# Shaping a nanobody against dihydrofolate reductase

Our target is bacterial dihydrofolate reductase: MIVSAIVAAASNHVIGDGAGLPWHLSTDMKYFKRVTLDHHVIMGRKTFDSIDRPLPKRTNIVITRDLLYAGTGILVAHSVEEALTIAYDNDETEAFIVGGGEIYRESMAYCDKIYLTRVLAEPAGSVFFPELDPATWELSSSEAHPASEKDDHAFVIEVYTRKQ

Our starting nanobody, numbered sequentially along its chain: QVQLQESGGGLVQAGGSLRLSCAASGFTFSTSAMGWYRQAPGKEREFVAWINPGGSTNYADSVKGRFTISRDNAKNTVYLQMNSLKPEDTAVYYCARFAYVYGVAFEYWGQGTQVTVSS

Co-folded model of the target and the binder:
């Protein structure tokens, strides 16, 4: 099973402030959906509570320390390791870590691939995506997208693979 | 519960005007990007306009200069003022919320309101 992280991060590494980022990137939102469709998506409880409902046509795994937590349309795990075990036992080929910041940090050691959208903006924010060590991570593809009527900022869709 | 409720659709003659409203609830409206999309019969849903939390706006080329998106954060409402309407503007118009929360990109849609422009 391939373990992947997927994230849109600003040039200053910001991914949020708890309430959301002040931009709209329609092209990147379609990319996120296309890459994650029909896979397991793994997120922290804070992130799930903020999206209010499971992402459609994906198997949603929510990580929480609350042993009594339950929800309709989700699977519950109590660690990153348990979430990955659930995906593996369901014959997943590629599982996606979708945040938030604590979950990205806790899961980074398990990731084989990183789908990073680098947004050419510097918003204020308090949650960050970890800096990628070039000794560990190799850029395997890069696709530049300009700002447009659909996208508030220019961005680069990057894919990183772990060096073996 | 996220809810998006559109209103203000109807029948109008070419060259006329309509104002669509979308009442939003169940999320922090003031920090969300909001938009309008439309779907004509037999066509894919297409972008019309969106507005960021700070008030900056974007429009499809086909509606620039004719349509204006605005928001009222006190009323949790987004508007689409449609002027100089053409028969090709005939569609179901959908209100949408688009958000990035930590690492998740997601979208919510309203039920839609019909706009019909007669020639």
């Amino acid at each position: 099973m391939i373990v992947s992280a997927i994230v849109a991060a600003a040039s200053n590494h910001v991914i949020g402030d708890g309430a959301g980022l002040p931009w709209h990137l329609s092209t990147d939102m379609k990319y996120f959906k296309r890459v994650t469709l029909d896979h397991h998506v793994i997120m922290g409880r804070k992130t799930f509570d903020s999206i209010d409902r499971p992402l459609p046509k994906r198997t949603n795994i929510v990580i929480t320390r609350d042993l009594l937590y339950a929800g309709t349309g989700i699977l519950v795990a109590h660690s990153v390791e348990e979430a990955l075990t659930i995906a593996y036992d369901n014959d997943e080929t590629e599982a996606f870590i979708v945040g938030g910041g604590e979950i990205y940090r806790e899961s980074m050691a398990y990731c084989d691939k990183i789908y990073l959208t680098r947004v050419l903006a510097e918003p204020a924010g308090s949650v960050f995506f970890p800096e990628l060590d070039p000794a560990t991570w190799e850029l395997s593809s890069s696709e530049a997208h300009p700002a447009s009527e659909k996208d508030d900022h220019a961005f680069v869709i990057e894919v990183y693979t772990r060096k073996q | 519960q996220v809810q998006l409720q559109e209103s203000g659709g109807g029948l109008v003659q070419a060259g006329g005007s309509l104002r669509l409203s979308c009442a939003a609830s169940g999320f922090t409206f003031s920090t969300s990007a909001m938009g309008w999309y439309r779907q004509a019969p037999g066509k894919e849903r297409e972008f019309v306009a969106w507005i960021n939390p700070g008030g900056s706006t974007n429009y499809a080329d086909s509606v620039k200069g004719r349509f204006t998106i605005s928001r009222d954060n006190a009323k949790n409402t987004v508007y689409l003022q449609m002027n100089s309407l053409k028969p090709e503007d005939t569609a179901v118009y959908y209100c949408a919320r688009f958000a990035y929360v930590y690492g998740v990109a997601f979208e919510y849609w309203g039920q839609g309101t019909q706009v019909t422009v007669s020639s």

Every structure and binding outcome here is computed, not measured.

## Step 1: Y102I

Following Y102I, we expect the target to be bound worse than by the starting design, our baseline. The binder's Y102, in CDR3, lies against target G18, T47, G100 and V127. Isoleucine gives up both ring and hydroxyl, and no reliable binding arrangement emerges.

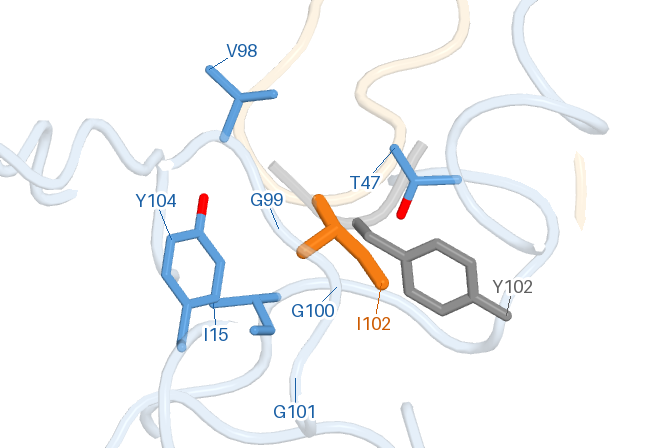
Y102I near target I15, T47 and G100, with the old side chain gray, the new one orange and target residues blue. In every panel, a dashed line is a polar contact in that particular model; the text follows the consensus of the predictions, so the two can differ.

## Step 2: G103I

In the presence of G103I, predicted binding appears diminished. This CDR3 glycine only grazes target F32 and Y104, and with isoleucine the binder's placement becomes uncertain. Perhaps the loop needs glycine's flexibility, or has no room for a branched side chain.

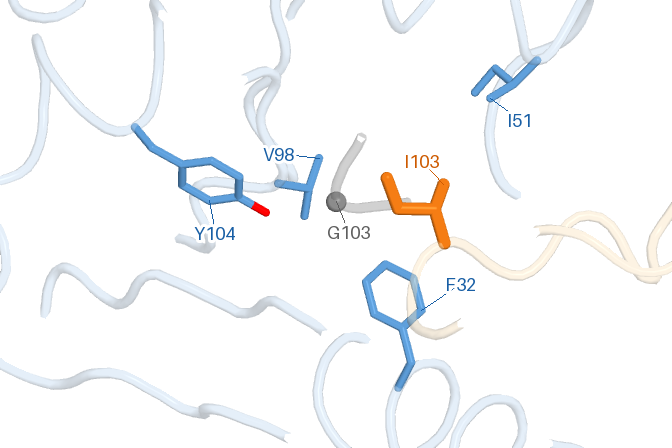
G103I overlaid on the baseline pose, near target F32, I51, V98 and Y104.

## Step 3: F106D

In our computational screen, F106D is predicted to weaken binding. The CDR3 phenylalanine rests on target I51, while the aspartate variant finds no convincing fit. A charged group is probably a poor partner for that hydrophobic side chain.

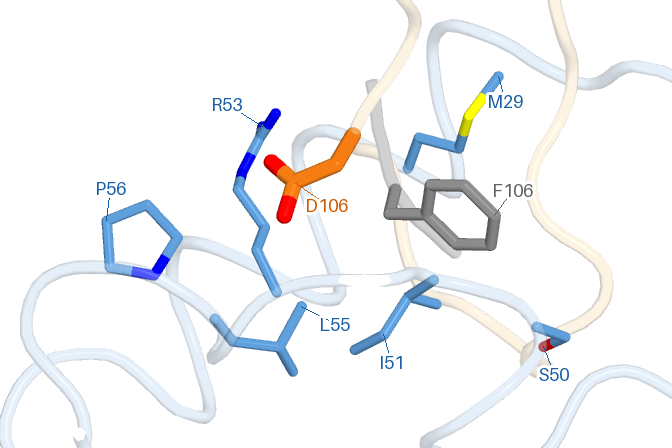
F106D near target I51, R53 and L55.

## Step 4: Y102V

With Y102V, the binder is expected to grip the target worse. Valine may be too short and nonpolar to replace tyrosine beside target T47 and G100, although we have no dependable complex in which to check.

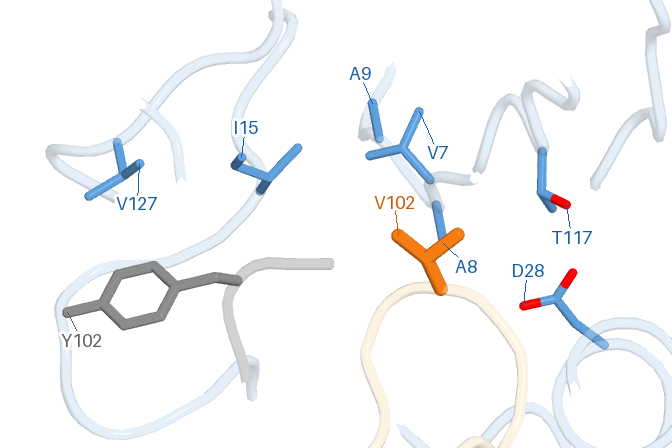
Y102V overlaid on the baseline pose, near target A8, I15 and V127.

## Step 5: Y102R

The Y102R variant is predicted to bind the target worse. Arginine offers length and a positive charge where tyrosine meets target T47 and G100, yet the binder cannot be placed reliably. Reach alone seems insufficient.

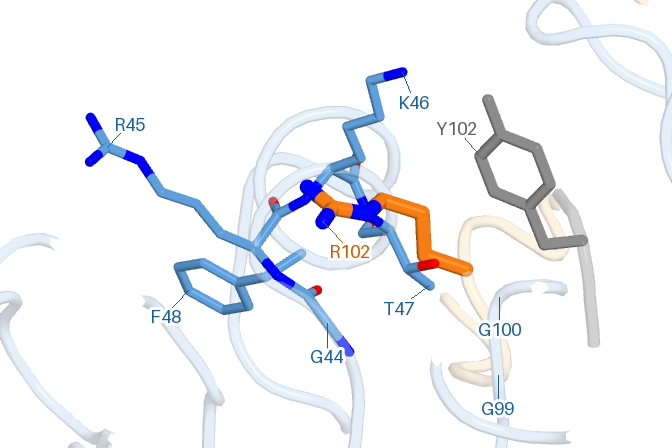
Y102R overlaid on the baseline pose, near target R45, K46 and T47.

## Step 6: F98L

According to the prediction, F98L makes the binder worse at holding the target. This CDR3 ring sits against target H24 and M29. Leucine leaves the complex ill defined, which suggests that simply being hydrophobic is not enough here.

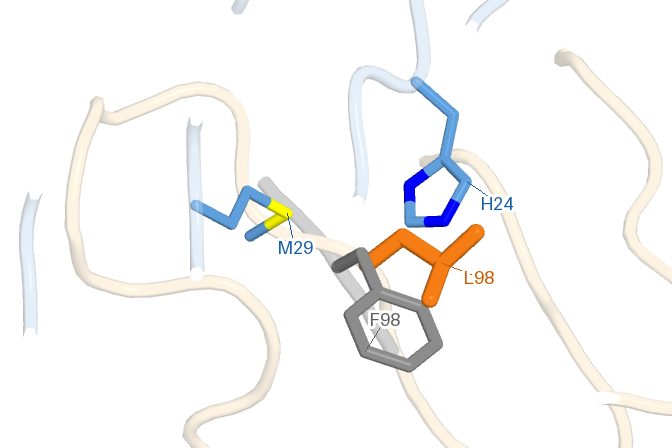
F98L overlaid on the baseline pose, near target H24 and M29.

## Step 7: F98W

Following F98W, we expect weaker binding than the baseline's. Tryptophan keeps an aromatic surface to offer target H24 and M29, but yields no trustworthy arrangement. Its larger ring system may not fit.

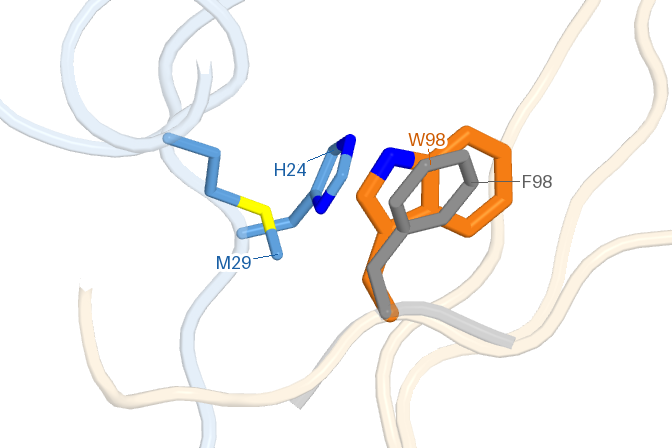
F98W overlaid on the baseline pose, near target H24 and M29.

## Step 8: A105I

In the presence of A105I, modelled binding appears diminished. The small CDR3 alanine nestles against target M29 and F32. With isoleucine the fit becomes doubtful, plausibly because the extra bulk crowds those neighbours.

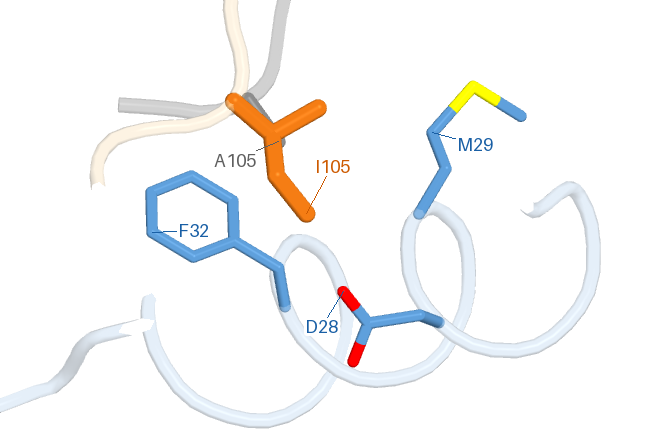
A105I near target D28, M29 and F32.

## Step 9: Y100F

Our screen predicts that Y100F weakens binding. In CDR3, Y100 touches target A8, W23, L25 and M29, and pairs backbone to backbone with L21. It also hydrogen-bonds to target D28 and the backbones of L25 and M29. Phenylalanine lacks only the hydroxyl, yet gives no clear placement, so that group's bonds probably help anchor the loop.

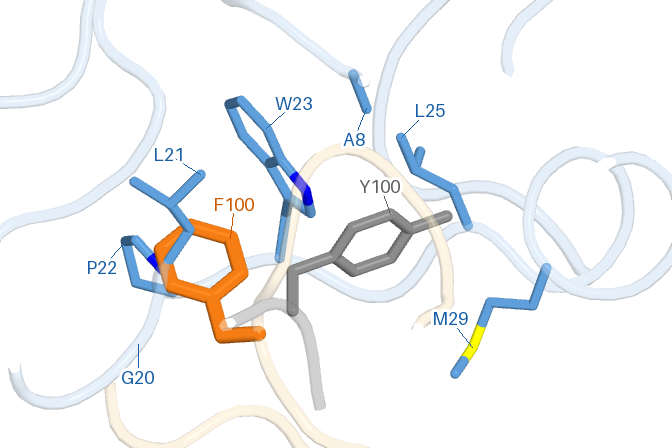
Y100F overlaid on the baseline pose, near target A8, W23, L25 and M29.

## Step 10: Y102E

With Y102E, the binder is predicted to grip the target better. Glutamate loses tyrosine's contact with target G18 but keeps G100 and V127, hydrogen-bonds to T47, and pairs its backbone with that of I15. Elsewhere, binder Y37 gains a hydrogen bond to target S26, binder F47 meets target H24, and binder F106 reaches target R53.

Why glutamate, when isoleucine, valine and arginine fall short? Like tyrosine, and unlike those side chains, it can accept a hydrogen bond, which this site may favor. Y102E enters the baseline.

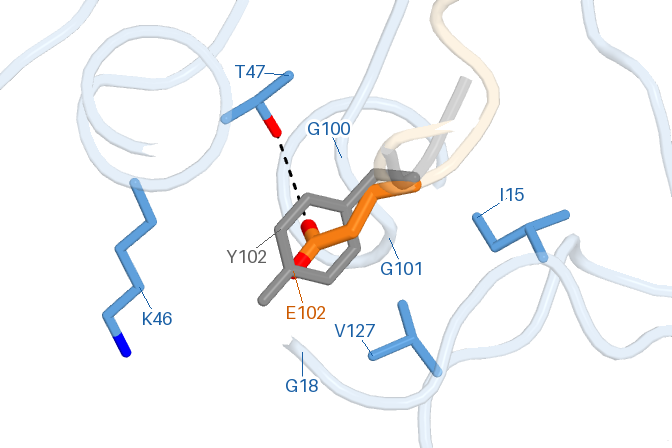
Y102E near target I15, K46, T47, G100 and V127.

## Step 11: F98N

The F98N variant is predicted to bind about as well as the baseline. Asparagine loses the ring's contact with target S26, but stays against H24 and M29 and hydrogen-bonds to H24. That bond, unavailable to leucine, may offset the lost ring.

Meanwhile, binder N58 bonds to the target's E149 backbone, binder V104 meets target I51, and binder E102 leaves target G100. With no net gain, we keep F98.

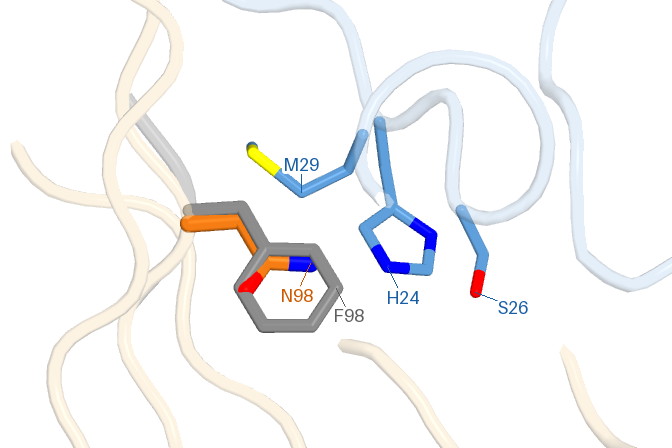
F98N near target H24, S26 and M29.

## Step 12: S32D

According to the prediction, S32D makes the binder better at holding the target. This CDR1 serine has no consistent contact, and aspartate only brushes target P22. Farther away, binder Q1 meets target D52 and binder V104 meets target I51, while binder E102 loses target G100. The local contacts do not explain the gain, but S32D joins the baseline.

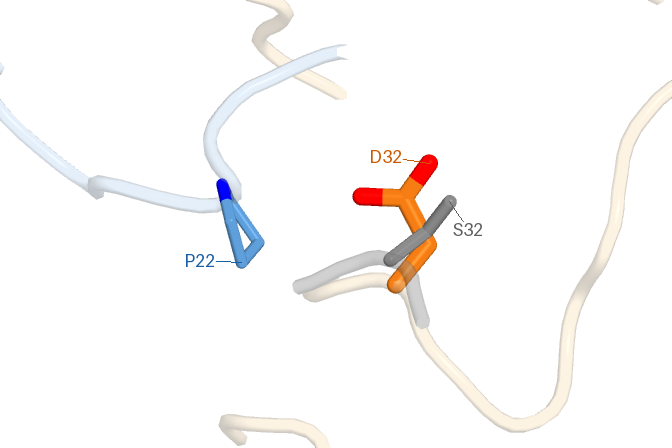
S32D near target P22.

## Step 13: A33G

Following A33G, we expect the target to be bound better than by the baseline. Alanine and glycine alike only skim target P22 from CDR1, and binder Y100 loses its bond to the target's M29 backbone. Again the contacts offer no explanation, though a freer backbone might help. We carry A33G forward.

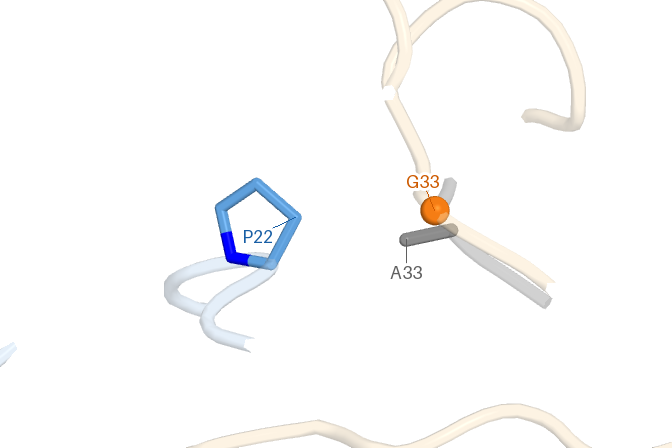
A33G near target P22.

## Step 14: W50Y

In the presence of W50Y, predicted binding appears greatly diminished. The CDR2 tryptophan leans on target H24, and with tyrosine no credible complex forms in the model. The smaller ring may not reproduce the indole's broad surface.

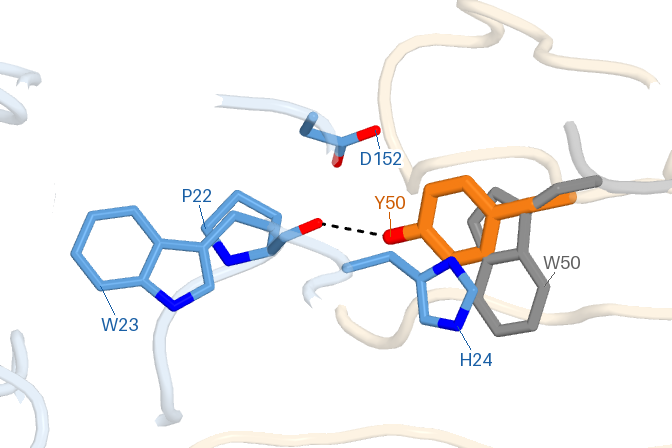
W50Y near target P22, W23, H24 and D152.

## Step 15: V104L

In our screen, V104L is predicted to strengthen binding. The CDR3 valine sits among target T47, I51, L55 and V98. Leucine keeps them all and also reaches F32, apparently filling this largely hydrophobic pocket more fully.

Next door, binder E102 settles against target I15, and binder G103 pairs backbones with target A8. Binder Q1 also gains a hydrogen bond to the target's D52 backbone. V104L joins the baseline.

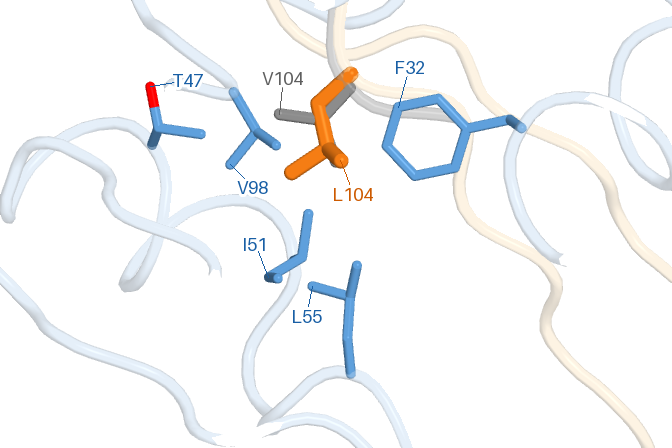
V104L near target F32, T47, I51, L55 and V98.

## Step 16: L104Y

With L104Y, the modelled binder grips the target worse. Tyrosine retains target F32, L55 and V98 but loses T47 and I51. Binder Q1's bond to the target's D52 backbone also goes, as does binder E102's packing against target I15. A rigid, polar-tipped ring seems less suited to this pocket, so leucine stays.

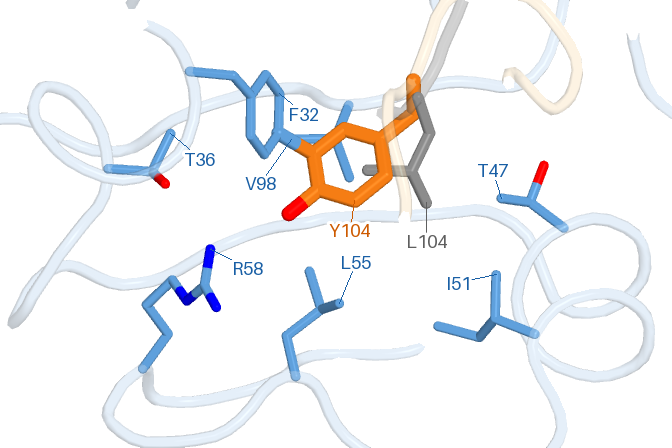
L104Y near target F32, T47, I51, L55 and V98.

## Step 17: W50N

The W50N variant is predicted to bind the target far worse. Asparagine removes the aromatic surface facing target H24, and the binder's position becomes unclear. Together with tyrosine, it suggests that tryptophan's size and shape matter here.

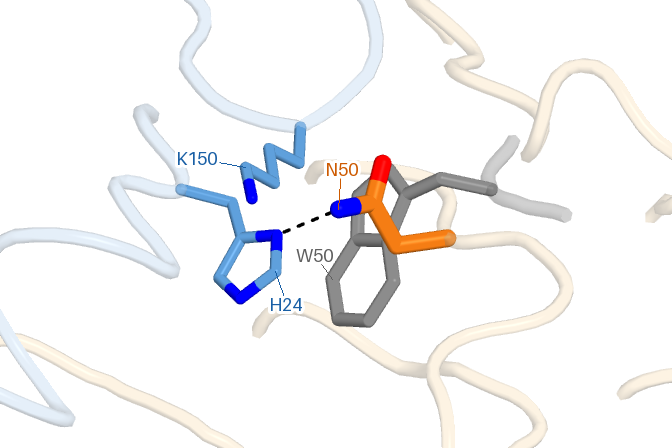
W50N near target H24 and K150.

## What this target wants

Our best design carries S32D/A33G/Y102E/V104L. It is predicted to bind far better than the start, with a confidently modelled interface.

Here is its sequence: QVQLQESGGGLVQAGGSLRLSCAASGFTFSTDGMGWYRQAPGKEREFVAWINPGGSTNYADSVKGRFTISRDNAKNTVYLQMNSLKPEDTAVYYCARFAYVEGLAFEYWGQGTQVTVSS

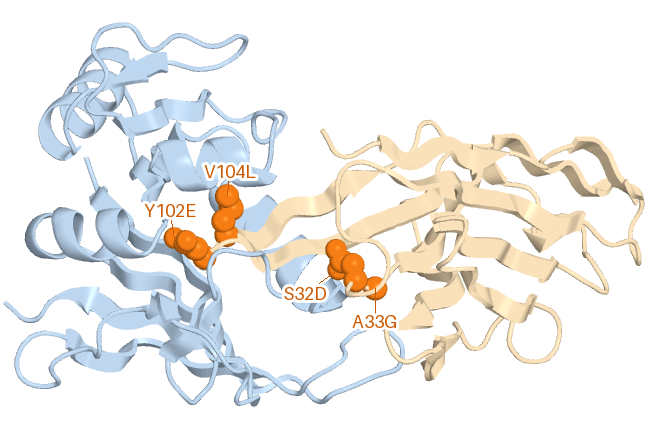
The final complex, with the target pale blue, the binder pale orange and side chains that differ from the start as orange spheres.

So what do the predictions favor? Binder CDR3 carries most of the interface. They favor tyrosine at 100, hydrogen-bonded to target D28, and glutamate at 102, which in the final model forms a salt bridge with target K46. They favor glycine at 103 and alanine at 105, flanking a leucine at 104 that fits among target F32, I51, L55 and V98, with phenylalanine at 106 against target I51.

Facing target H24, the predictions favor tryptophan at binder position 50, and either phenylalanine or asparagine at 98. In CDR1 they prefer aspartate at 32 and glycine at 33, for reasons that remain unclear.

Above all, they argue against replacing the binder's W50 with tyrosine or asparagine. They also discourage leucine or tryptophan at 98, losing the hydroxyl at 100, valine or arginine at 102, isoleucine at 102, 103 or 105, tyrosine at 104 and aspartate at 106. In these models, the target rewards well-placed polar groups beside closely fitted hydrophobic ones.